Designing a minibinder for Oxidation resistance protein 1

The surface this binder covers on Oxidation resistance protein 1 from Emiliania huxleyi is made largely of strands and loops. The binder lays a long strand along it and rests a helix nearby. All structures and effects on binding are computed estimates, untested by experiment.

Target sequence: MASHDGSGPHAAKFYVPRLLSTSGEPSSSHVLSECAIRQLAPQVPRRYALSDWRLLYSTHVHGISINTLYLRASGCGGCLLALRSSDGATFGGFISECQPPSAPGPDGRHFYGNGESFLWRVEPLTDLPPLPRPSMGEPPTCLLETFGWTGANTYFALSHREHLALGSGGHFGLWIDADLRHGSSGASDTYGDPSPWTRHSAARALNGAASQLHA

Starting binder: MTEDEEAERKAKGGMSPEEFKKKIKKAAAAASDDDDDDDKVVEIREIDDLTIFVSSKKGLPPDLVSSLRRRR

This is the structural model for those sequences.
Amino acid sequence: MASHDGSGPHAAKFYVPRLLSTSGEPSSSHVLSECAIRQLAPQVPRRYALSDWRLLYSTHVHGISINTLYLRASGCGGCLLALRSSDGATFGGFISECQPPSAPGPDGRHFYGNGESFLWRVEPLTDLPPLPRPSMGEPPTCLLETFGWTGANTYFALSHREHLALGSGGHFGLWIDADLRHGSSGASDTYGDPSPWTRHSAARALNGAASQLHA
Amino acid sequence: MTEDEEAERKAKGGMSPEEFKKKIKKAAAAASDDDDDDDKVVEIREIDDLTIFVSSKKGLPPDLVSSLRRRR
């Protein structure tokens, strides 16, 4: 979990992934700011620590189609899913691979993945004061929260022709409809407390809890 | 409120709030268990950007890269 190439964030500071287009050219993202990338990179499994991040699928580039998403993302290794809602919220998840929908079992469900998976969100960029941290160099310009595996179940990811979901048990942690425009977030048994994924969550008090820590 | 419903439909690609709740309930039932999560989940009403990146030192195998290029 901690960086083994060095102590903690110093290994991550040596290499910050660049975003690459599908053809491998340098690129950027409206969802993933440089600040978010710097904070996400140490959370991705160590075997990817020196890798750039290459675009597999974007609704802006490849059209809005869950089938195209599965075609482009399946079988490609570690996938970082990044979403932006129209109200500006930025969140997502990481899974060690994306799989296409498979033939259902008796219950029509085929969860896959492993405990390297996590959900994440970016605190809204506002005039809120930055978190006071012991000096680690420059303070971050955004705050990223990650919600890792609880150990309560293994329902990491579900690929369905009508939706994509990460985390289950109680609620989906992140559920995305096949139209790739609608979704939901709730507290799943799989990942920490992902209920604060959107601006509508009452548990957005995580922003208030972080503020209370500074008060 | 007909205009609010029309605006909401346009914003969500034509899905009414009732259709949305029904889809979530159906997906939850198919996935695992309990369906008392209609009041306990937070709606994501409008995703306007969904992006997936791969994190790999070498990137994709050559055949996969060629396949992805065909999707331009």
């Amino acid at each position: 979990m901690a960086s083994h190439d060095g102590s903690g964030p110093h290994a991550a500071k040596f290499y910050v992934p660049r975003l690459l287009s599908t053809s491998g050219e340098p690129s950027s993202s409206h969802v993933l700011s440089e600040c978010a990338i710097r904070q996400l990179a140490p959370q991705v499994p160590r075997r990817y620590a020196l890798s750039d991040w290459r675009l597999l699928y974007s609704t802006h580039v490849h059209g809005i189609s869950i089938n195209t998403l599965y075609l482009r993302a399946s079988g490609c290794g570690g996938c970082l899913l990044a979403l932006r809602s129209s109200d500006g919220a930025t969140f997502g998840g990481f899974i060690s691979e994306c799989q296409p929908p498979s033939a259902p079992g008796p219950d029509g469900r085929h969860f896959y993945g492993n405990g390297e998976s996590f959900l994440w969100r970016v605190e809204p960029l506002t005039d809120l004061p930055p978190l006071p941290r012991p000096s680690m160099g420059e303070p971050p310009t955004c705050l990223l929260e990650t919600f890792g595996w609880t150990g309560a179940n293994t329902y990491f990811a579900l690929s369905h022709r009508e939706h994509l979901a990460l985390g289950s048990g109680g609620h989906f942690g992140l559920w995305i409809d096949a139209d790739l425009r609608h979704g939901s977030s709730g507290a799943s048994d799989t990942y920490g407390d992902p209920s604060p994924w959107t601006r509508h969550s009452a548990a957005r008090a995580l922003n208030g809890a972080a503020s209370q820590l500074h008060a | 409120m007909t205009e609010d419903e029309e605006a909401e439909r346009k914003a969500k690609g034509g899905m009414s709030p009732e259709e949305f709740k029904k889809k979530i309930k159906k997906a939850a039932a198919a996935a695992s268990d309990d369906d008392d999560d209609d009041d306990k989940v937070v709606e994501i009403r409008e995703i306007d950007d969904l992006t997936i990146f791969v994190s790999s030192k070498k990137g994709l195998p050559p055949d996969l890269v060629s396949s992805l290029r065909r999707r331009r």

Numbered positions belong to the binder, while a letter joined to a number, such as W175, is a target residue. Each variant is compared with the baseline, the best design so far.

Problem: What follows from K to L at position 10, S to F at 32, I to F at 52 and S to H at 55? Position 52 nestles among L56, L69, A73, C79 and L81, while 32 touches R109 and 55 touches Y48 and W53.

Solution: Predicted affinity decreases, and the model cannot place the binder reliably. A ring may overcrowd the pocket around 52, though any of the mutations could contribute.

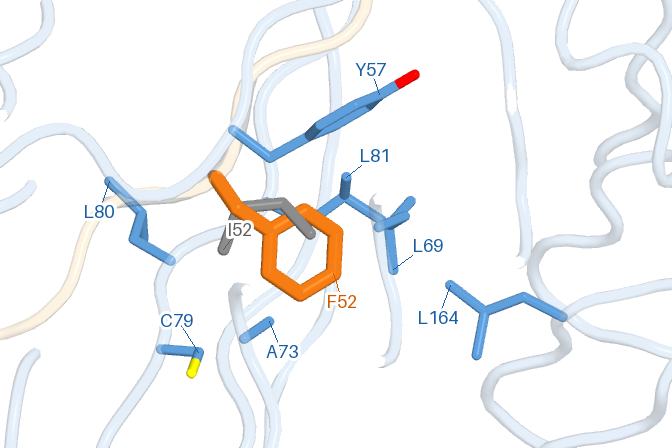
I to F at position 52 near L69, A73 and L81, with the old side chain gray, the new one orange and target residues blue. Throughout, dashed lines are the polar contacts of just the one model drawn; the discussion ignores those that don't recur across predictions.

Problem: How do A to K at position 27 and F to S at 53 fare? The alanine meets H163, F172 and W175; the phenylalanine lies against L19, L32 and W53 through L55.

Solution: The variant is predicted to bind worse, with no dependable pose. Both mutations put polar groups at largely nonpolar contacts, a plausible cost.

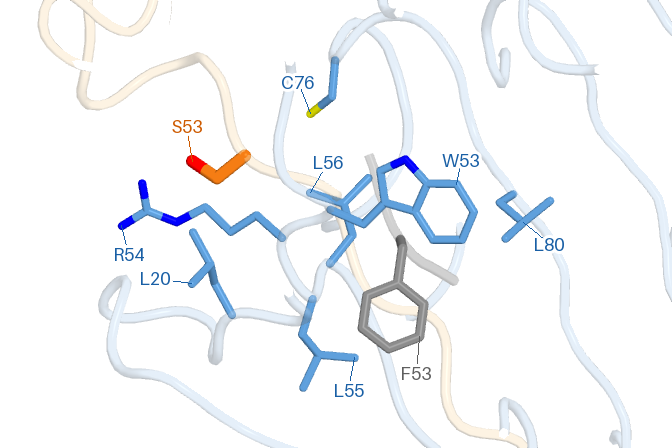
F to S at position 53, overlaid on the earlier pose, near W53, R54 and L55.

Problem: What about E to T at position 43 alone, where glutamate only grazes G183 and S184?

Solution: Predicted affinity increases, making this the baseline. Threonine hardly contacts the target, but the binder shifts: position 4 engages H110 and F111, while 23 loses its salt bridge to D177. Threonine's preference for strands may help.

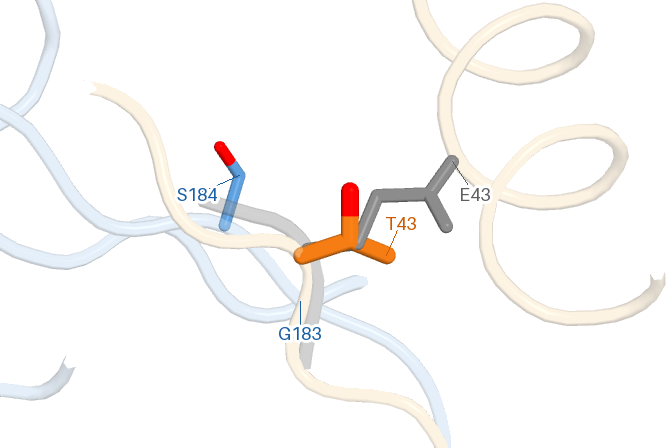
E to T at position 43 beside G183 and S184.

Problem: What comes of D to H at position 33, E to Y at 46, F to Y at 53 and P to L at 62? Only 46, against S86, and 53, in its nonpolar site, make steady contact.

Solution: The combination is computed to be unfavorable. Tyrosine 53 keeps the old contacts and leucine 62 reaches R54, but 46 loses its packing on S86. No single cause stands out.

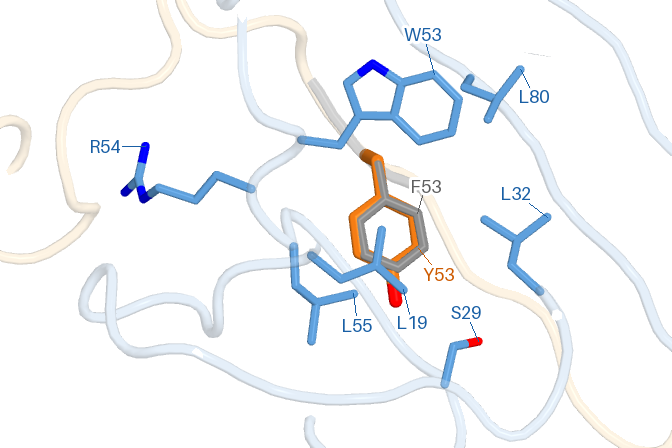
F to Y at position 53 among L19, L32 and L55.

Problem: Next come K to M at position 12, S to A at 32, K to E at 40 and T to E at 51. Position 12 touches F172, 40 touches P194, and 51 meets L55, S58 and A82. What happens?

Solution: The variant comes out ahead in the prediction and becomes the baseline. The longer glutamate 51 hydrogen bonds to S29 and the H30 backbone, a likely contributor, though not tested alone. Methionine 12 stays on F172.

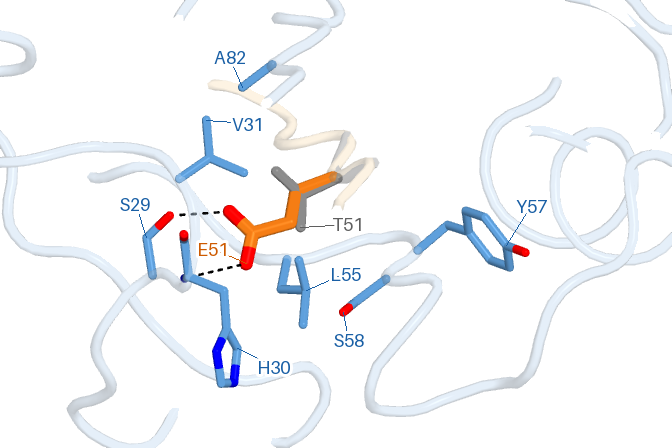
T to E at position 51 near S29, H30 and V31.

Problem: What do T to I at position 2, D to E at 36, I to Q at 44 and E to R at 46 do? Their main existing contact is the backbone pairing of 46 with S86.

Solution: They are predicted to destabilize the complex. That pairing survives, but salt bridges from 21 to E162 and 25 to D177 disappear as 21 turns to D179. The local contacts offer little explanation.

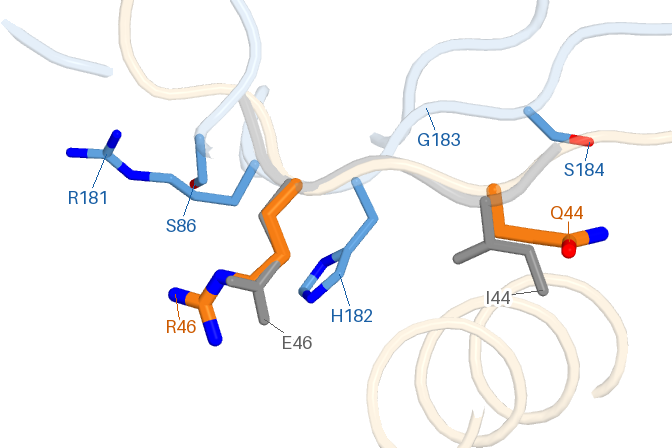
E to R at position 46 and I to Q at 44 near S86, R181 and G183.

Problem: What results from A to Y at position 11, A to W at 28, E to F at 51 and G to M at 59? Position 11 rests on H171 and F172, 51 bonds to S29 and H30, and the others brush H182 and L20.

Solution: Predicted affinity decreases sharply, and no trustworthy pose emerges. Phenylalanine cannot make glutamate's hydrogen bonds, and the added bulk may crowd the interface.

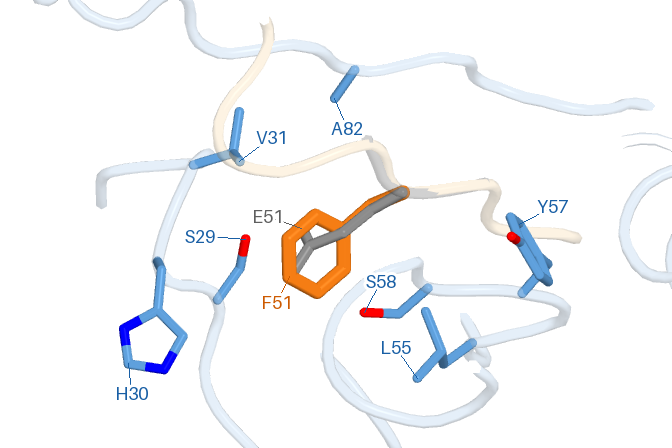
E to F at position 51 near S29, H30 and S58.

Problem: How does S to G at position 55 fare, where serine contacts Y48 and pairs with the G78 backbone?

Solution: Predicted affinity is essentially unchanged, so the baseline stays. Glycine only skims its neighbors, suggesting that serine contributes little.

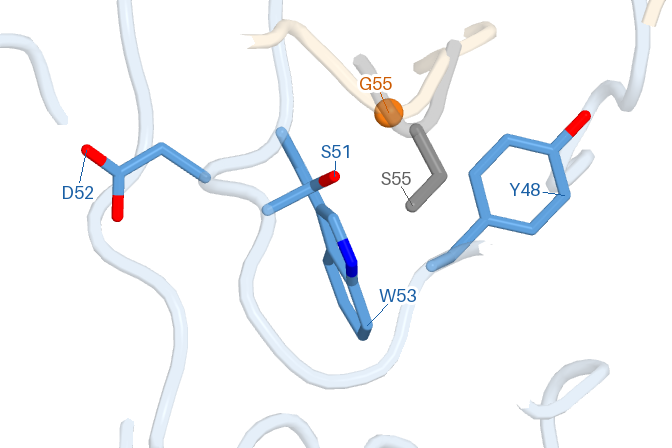
S to G at position 55 near Y48 and W53.

Problem: What about D to Y at position 4, A to E at 28, D to L at 36 and L to V at 50? Aspartate 4 bonds to the F111 backbone, and leucine 50 sits among Y57, L69, L81, L83 and I176.

Solution: This variant comes out behind in the prediction. Glutamate 28 bonds to H182, but 4 loses F111 and valine retains only L83 from that cluster, probably being too short to fill it.

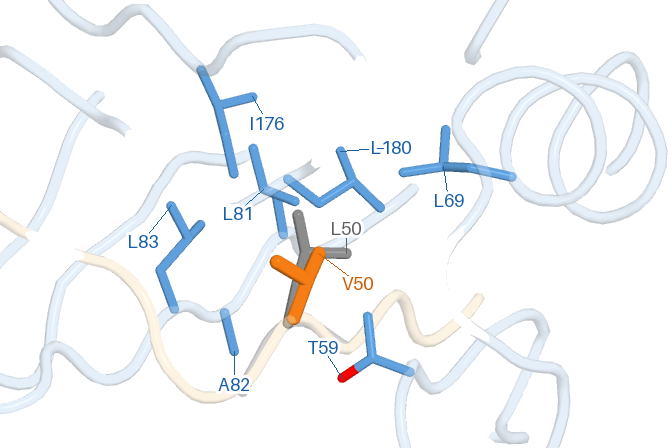
L to V at position 50 near L69, L81, L83 and I176.

Problem: What is the effect of A to Y at position 11, against H171 and F172, with E to M at 46, paired with S86?

Solution: The pair is predicted to bind worse. Methionine gains R181 and H182, but the binder shifts and positions 4, 7 and 11 lose their target contacts. Tyrosine may be too large to let their helix settle.

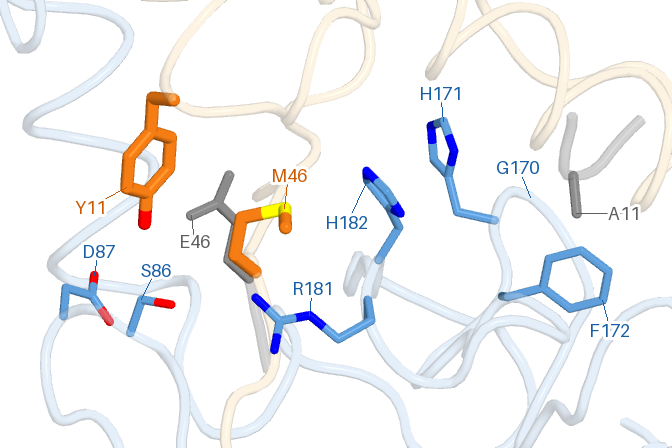
E to M at position 46 and A to Y at 11, with R181, H182, H171 and F172.

Problem: And A to H at that same position 11, with T to H at 43, which pairs with the S185 backbone?

Solution: Predicted affinity decreases. The pairing holds, but 11 loses H171, 7 loses S168, and 8 loses L158 and F172. Again, a ring at 11 may displace the helix.

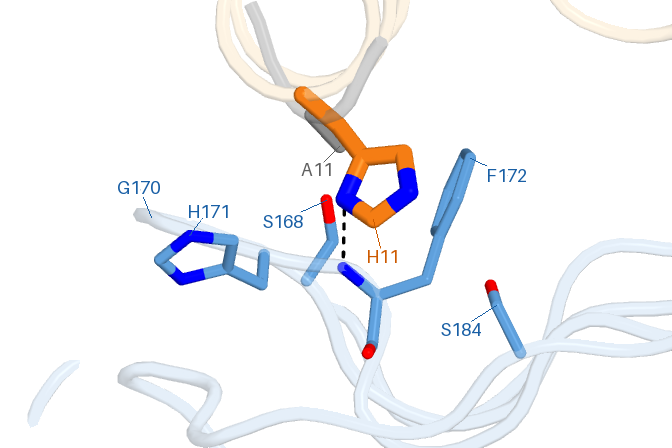
A to H at position 11 near H171 and F172.

Problem: What does V to F at position 54 do, where valine touches R54, L56, C76 and G77?

Solution: The prediction is about level, and valine stays. Phenylalanine keeps R54 and L56 but leaves the other two, so extra size apparently buys nothing.

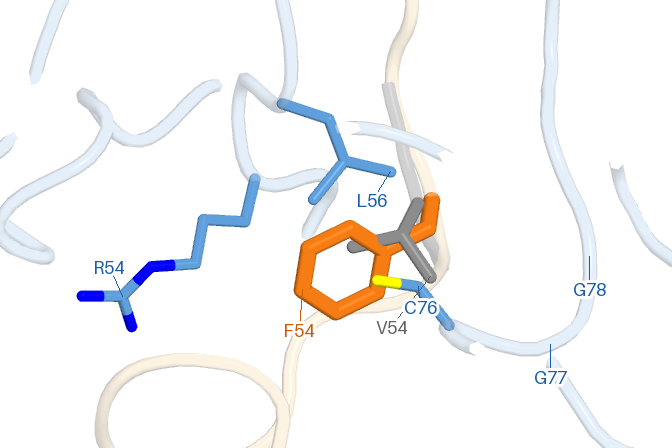
V to F at position 54 near R54, L56 and C76.

Problem: What follows from D to E at position 4, I to L at 47, D to N at 48 and E to T at 51? These touch F111, the L83 and L180 pocket, S85 and S86, and S29 and H30, respectively.

Solution: The set is computed to be unfavorable. Leucine keeps the pocket filled, but threonine gives up S29, H30 and V31, consistent with glutamate's reach mattering.

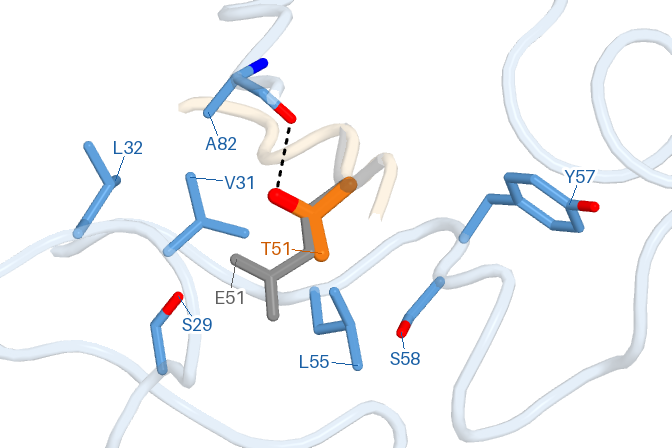
E to T at position 51 near S29, V31 and A82.

Problem: How do E to Q at position 5, A to G at 11, E to D at 46 and I to A at 47 fare? Position 5 skims H110, 11 rests on H171 and F172, 46 pairs with S86, and 47 contacts L83, I176 and L180.

Solution: The variant is predicted to bind worse, despite a new salt bridge from 46 to R181. Shrinking 47 and 11 removes packing, which probably outweighs that gain.

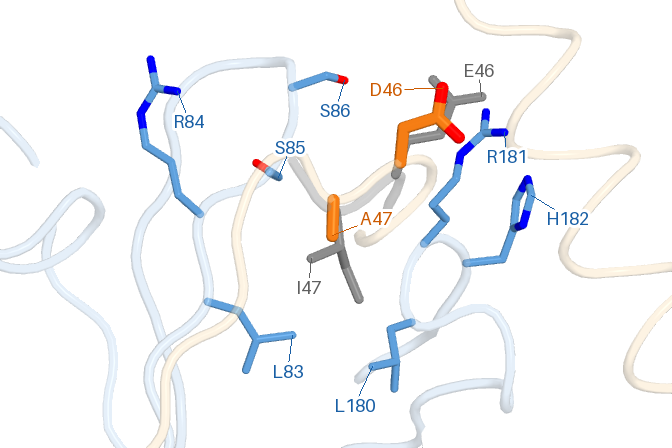
I to A at position 47 and E to D at 46 near L83, L180 and R181.

Problem: What about R to Y at position 45 with R to S at 71? Arginine 45 touches S85 and F91 and forms a salt bridge with D87; 71 has no lasting contact.

Solution: The pair is predicted to stabilize the complex and is carried forward. Tyrosine packs against L83, F91 and L174 and bonds to the W175 backbone. A ring with a polar tip seems well suited here.

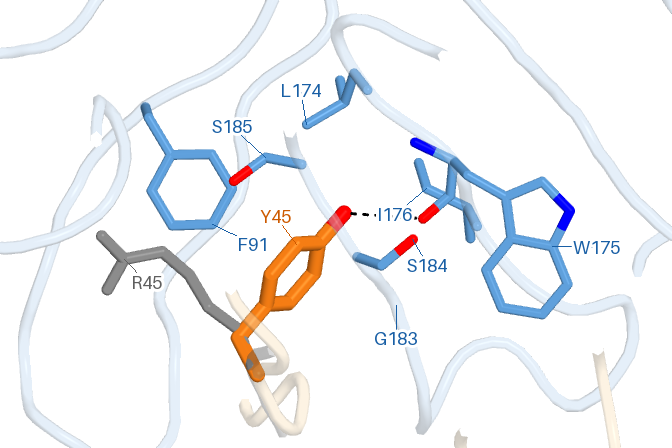
R to Y at position 45 near F91, L174 and W175.

Problem: What comes of D to E at position 4, bonded to F111, with A to T at 7, against Y155?

Solution: Predicted affinity decreases. Glutamate bonds to the H110 backbone instead, threonine keeps Y155, and distant bonds to S195 and S51 vanish. The cause is unclear.

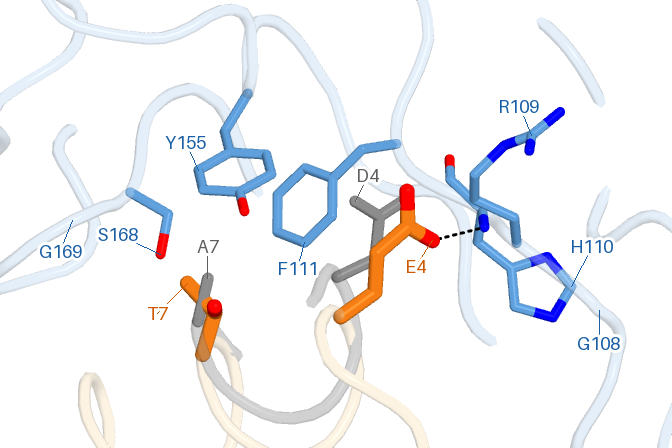
D to E at position 4 and A to T at 7 near H110, F111 and Y155.

Problem: What results from F to Y at position 20, K to R at 21, D to E at 49 and S to P at 55? Position 20 lies on F172 and W175, 21 forms salt bridges with E162 and D177, 49 touches H30 and R84, and 55 meets Y48, W53 and G78.

Solution: The variant is predicted to bind better and becomes the baseline. Tyrosine adds a hydrogen bond to S184 and glutamate one to T59, arginine keeps the salt bridges, and proline packs against serine's former partners. The benefit may be shared.

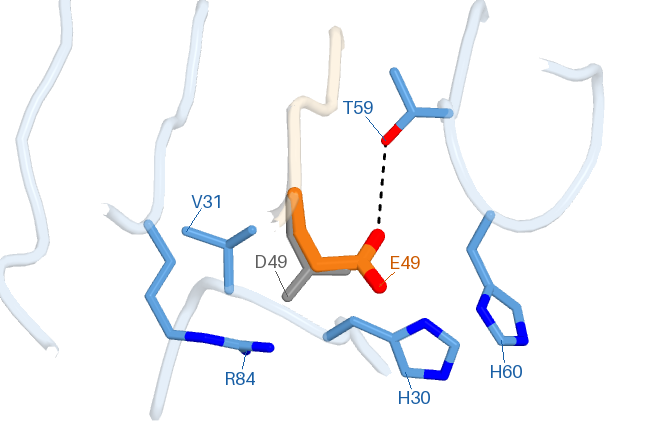
D to E at position 49 near H30, T59 and R84.

Problem: What do E to R at position 8, D to W at 48, E to D at 49 and R to E at 72 do? Glutamate 8 touches L158 and F172 and bonds to H163, 48 lies on S85 and S86, and 49 bonds to T59.

Solution: The variant falls far behind in the prediction. Although 49 gains a salt bridge to R84, the binder shifts and positions 4, 7 and 8 lose their hold. Charge reversal at 8 plausibly dislodges their helix.

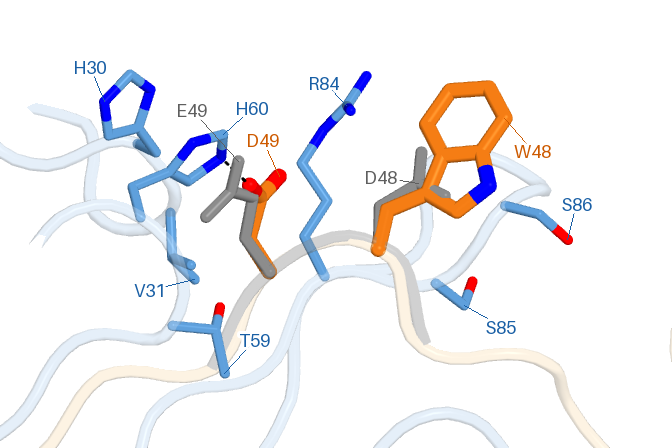
E to D at position 49 and D to W at 48 near T59, R84 and S86.

The best design is therefore the baseline that adds the mutations at 20, 21, 49 and 55 to those kept at 43, at 12, 32, 40 and 51, and at 45 and 71. It is predicted to bind far better than the start, with a confidently modeled interface.

Final binder: MTEDEEAERKAMGGMSPEEYRKKIKKAAAAAADDDDDDDEVVTIYEIDELEIFVPSKKGLPPDLVSSLRRSR

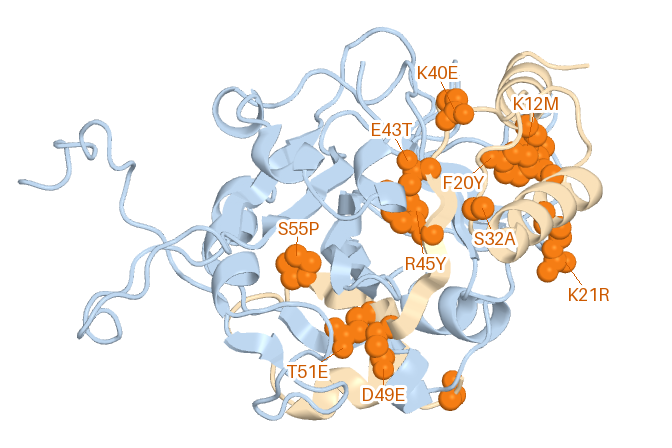
The final complex, with the target pale blue, the binder pale orange and side chains that differ from the start as orange spheres.

The predictions favor a binder strand that pairs with the target backbone along positions 43 to 54, with isoleucine at 47 and 52, leucine at 50 and phenylalanine at 53 filling nonpolar sites. They also favor tyrosine at 45 and glutamates at 49 and 51 that reach polar partners. On the helices, the preferred design has acidic residues at 4 and 8, alanine at 11, tyrosine at 20 against F172 and W175, and positive charges at 21 and 25 near D177. Positions 54 and 55 appear more forgiving. Most evidence comes from combined mutations, but it argues against shrinking 47, 50 or 53, placing rings at 11, 51 or 52, and reversing the charge at 8.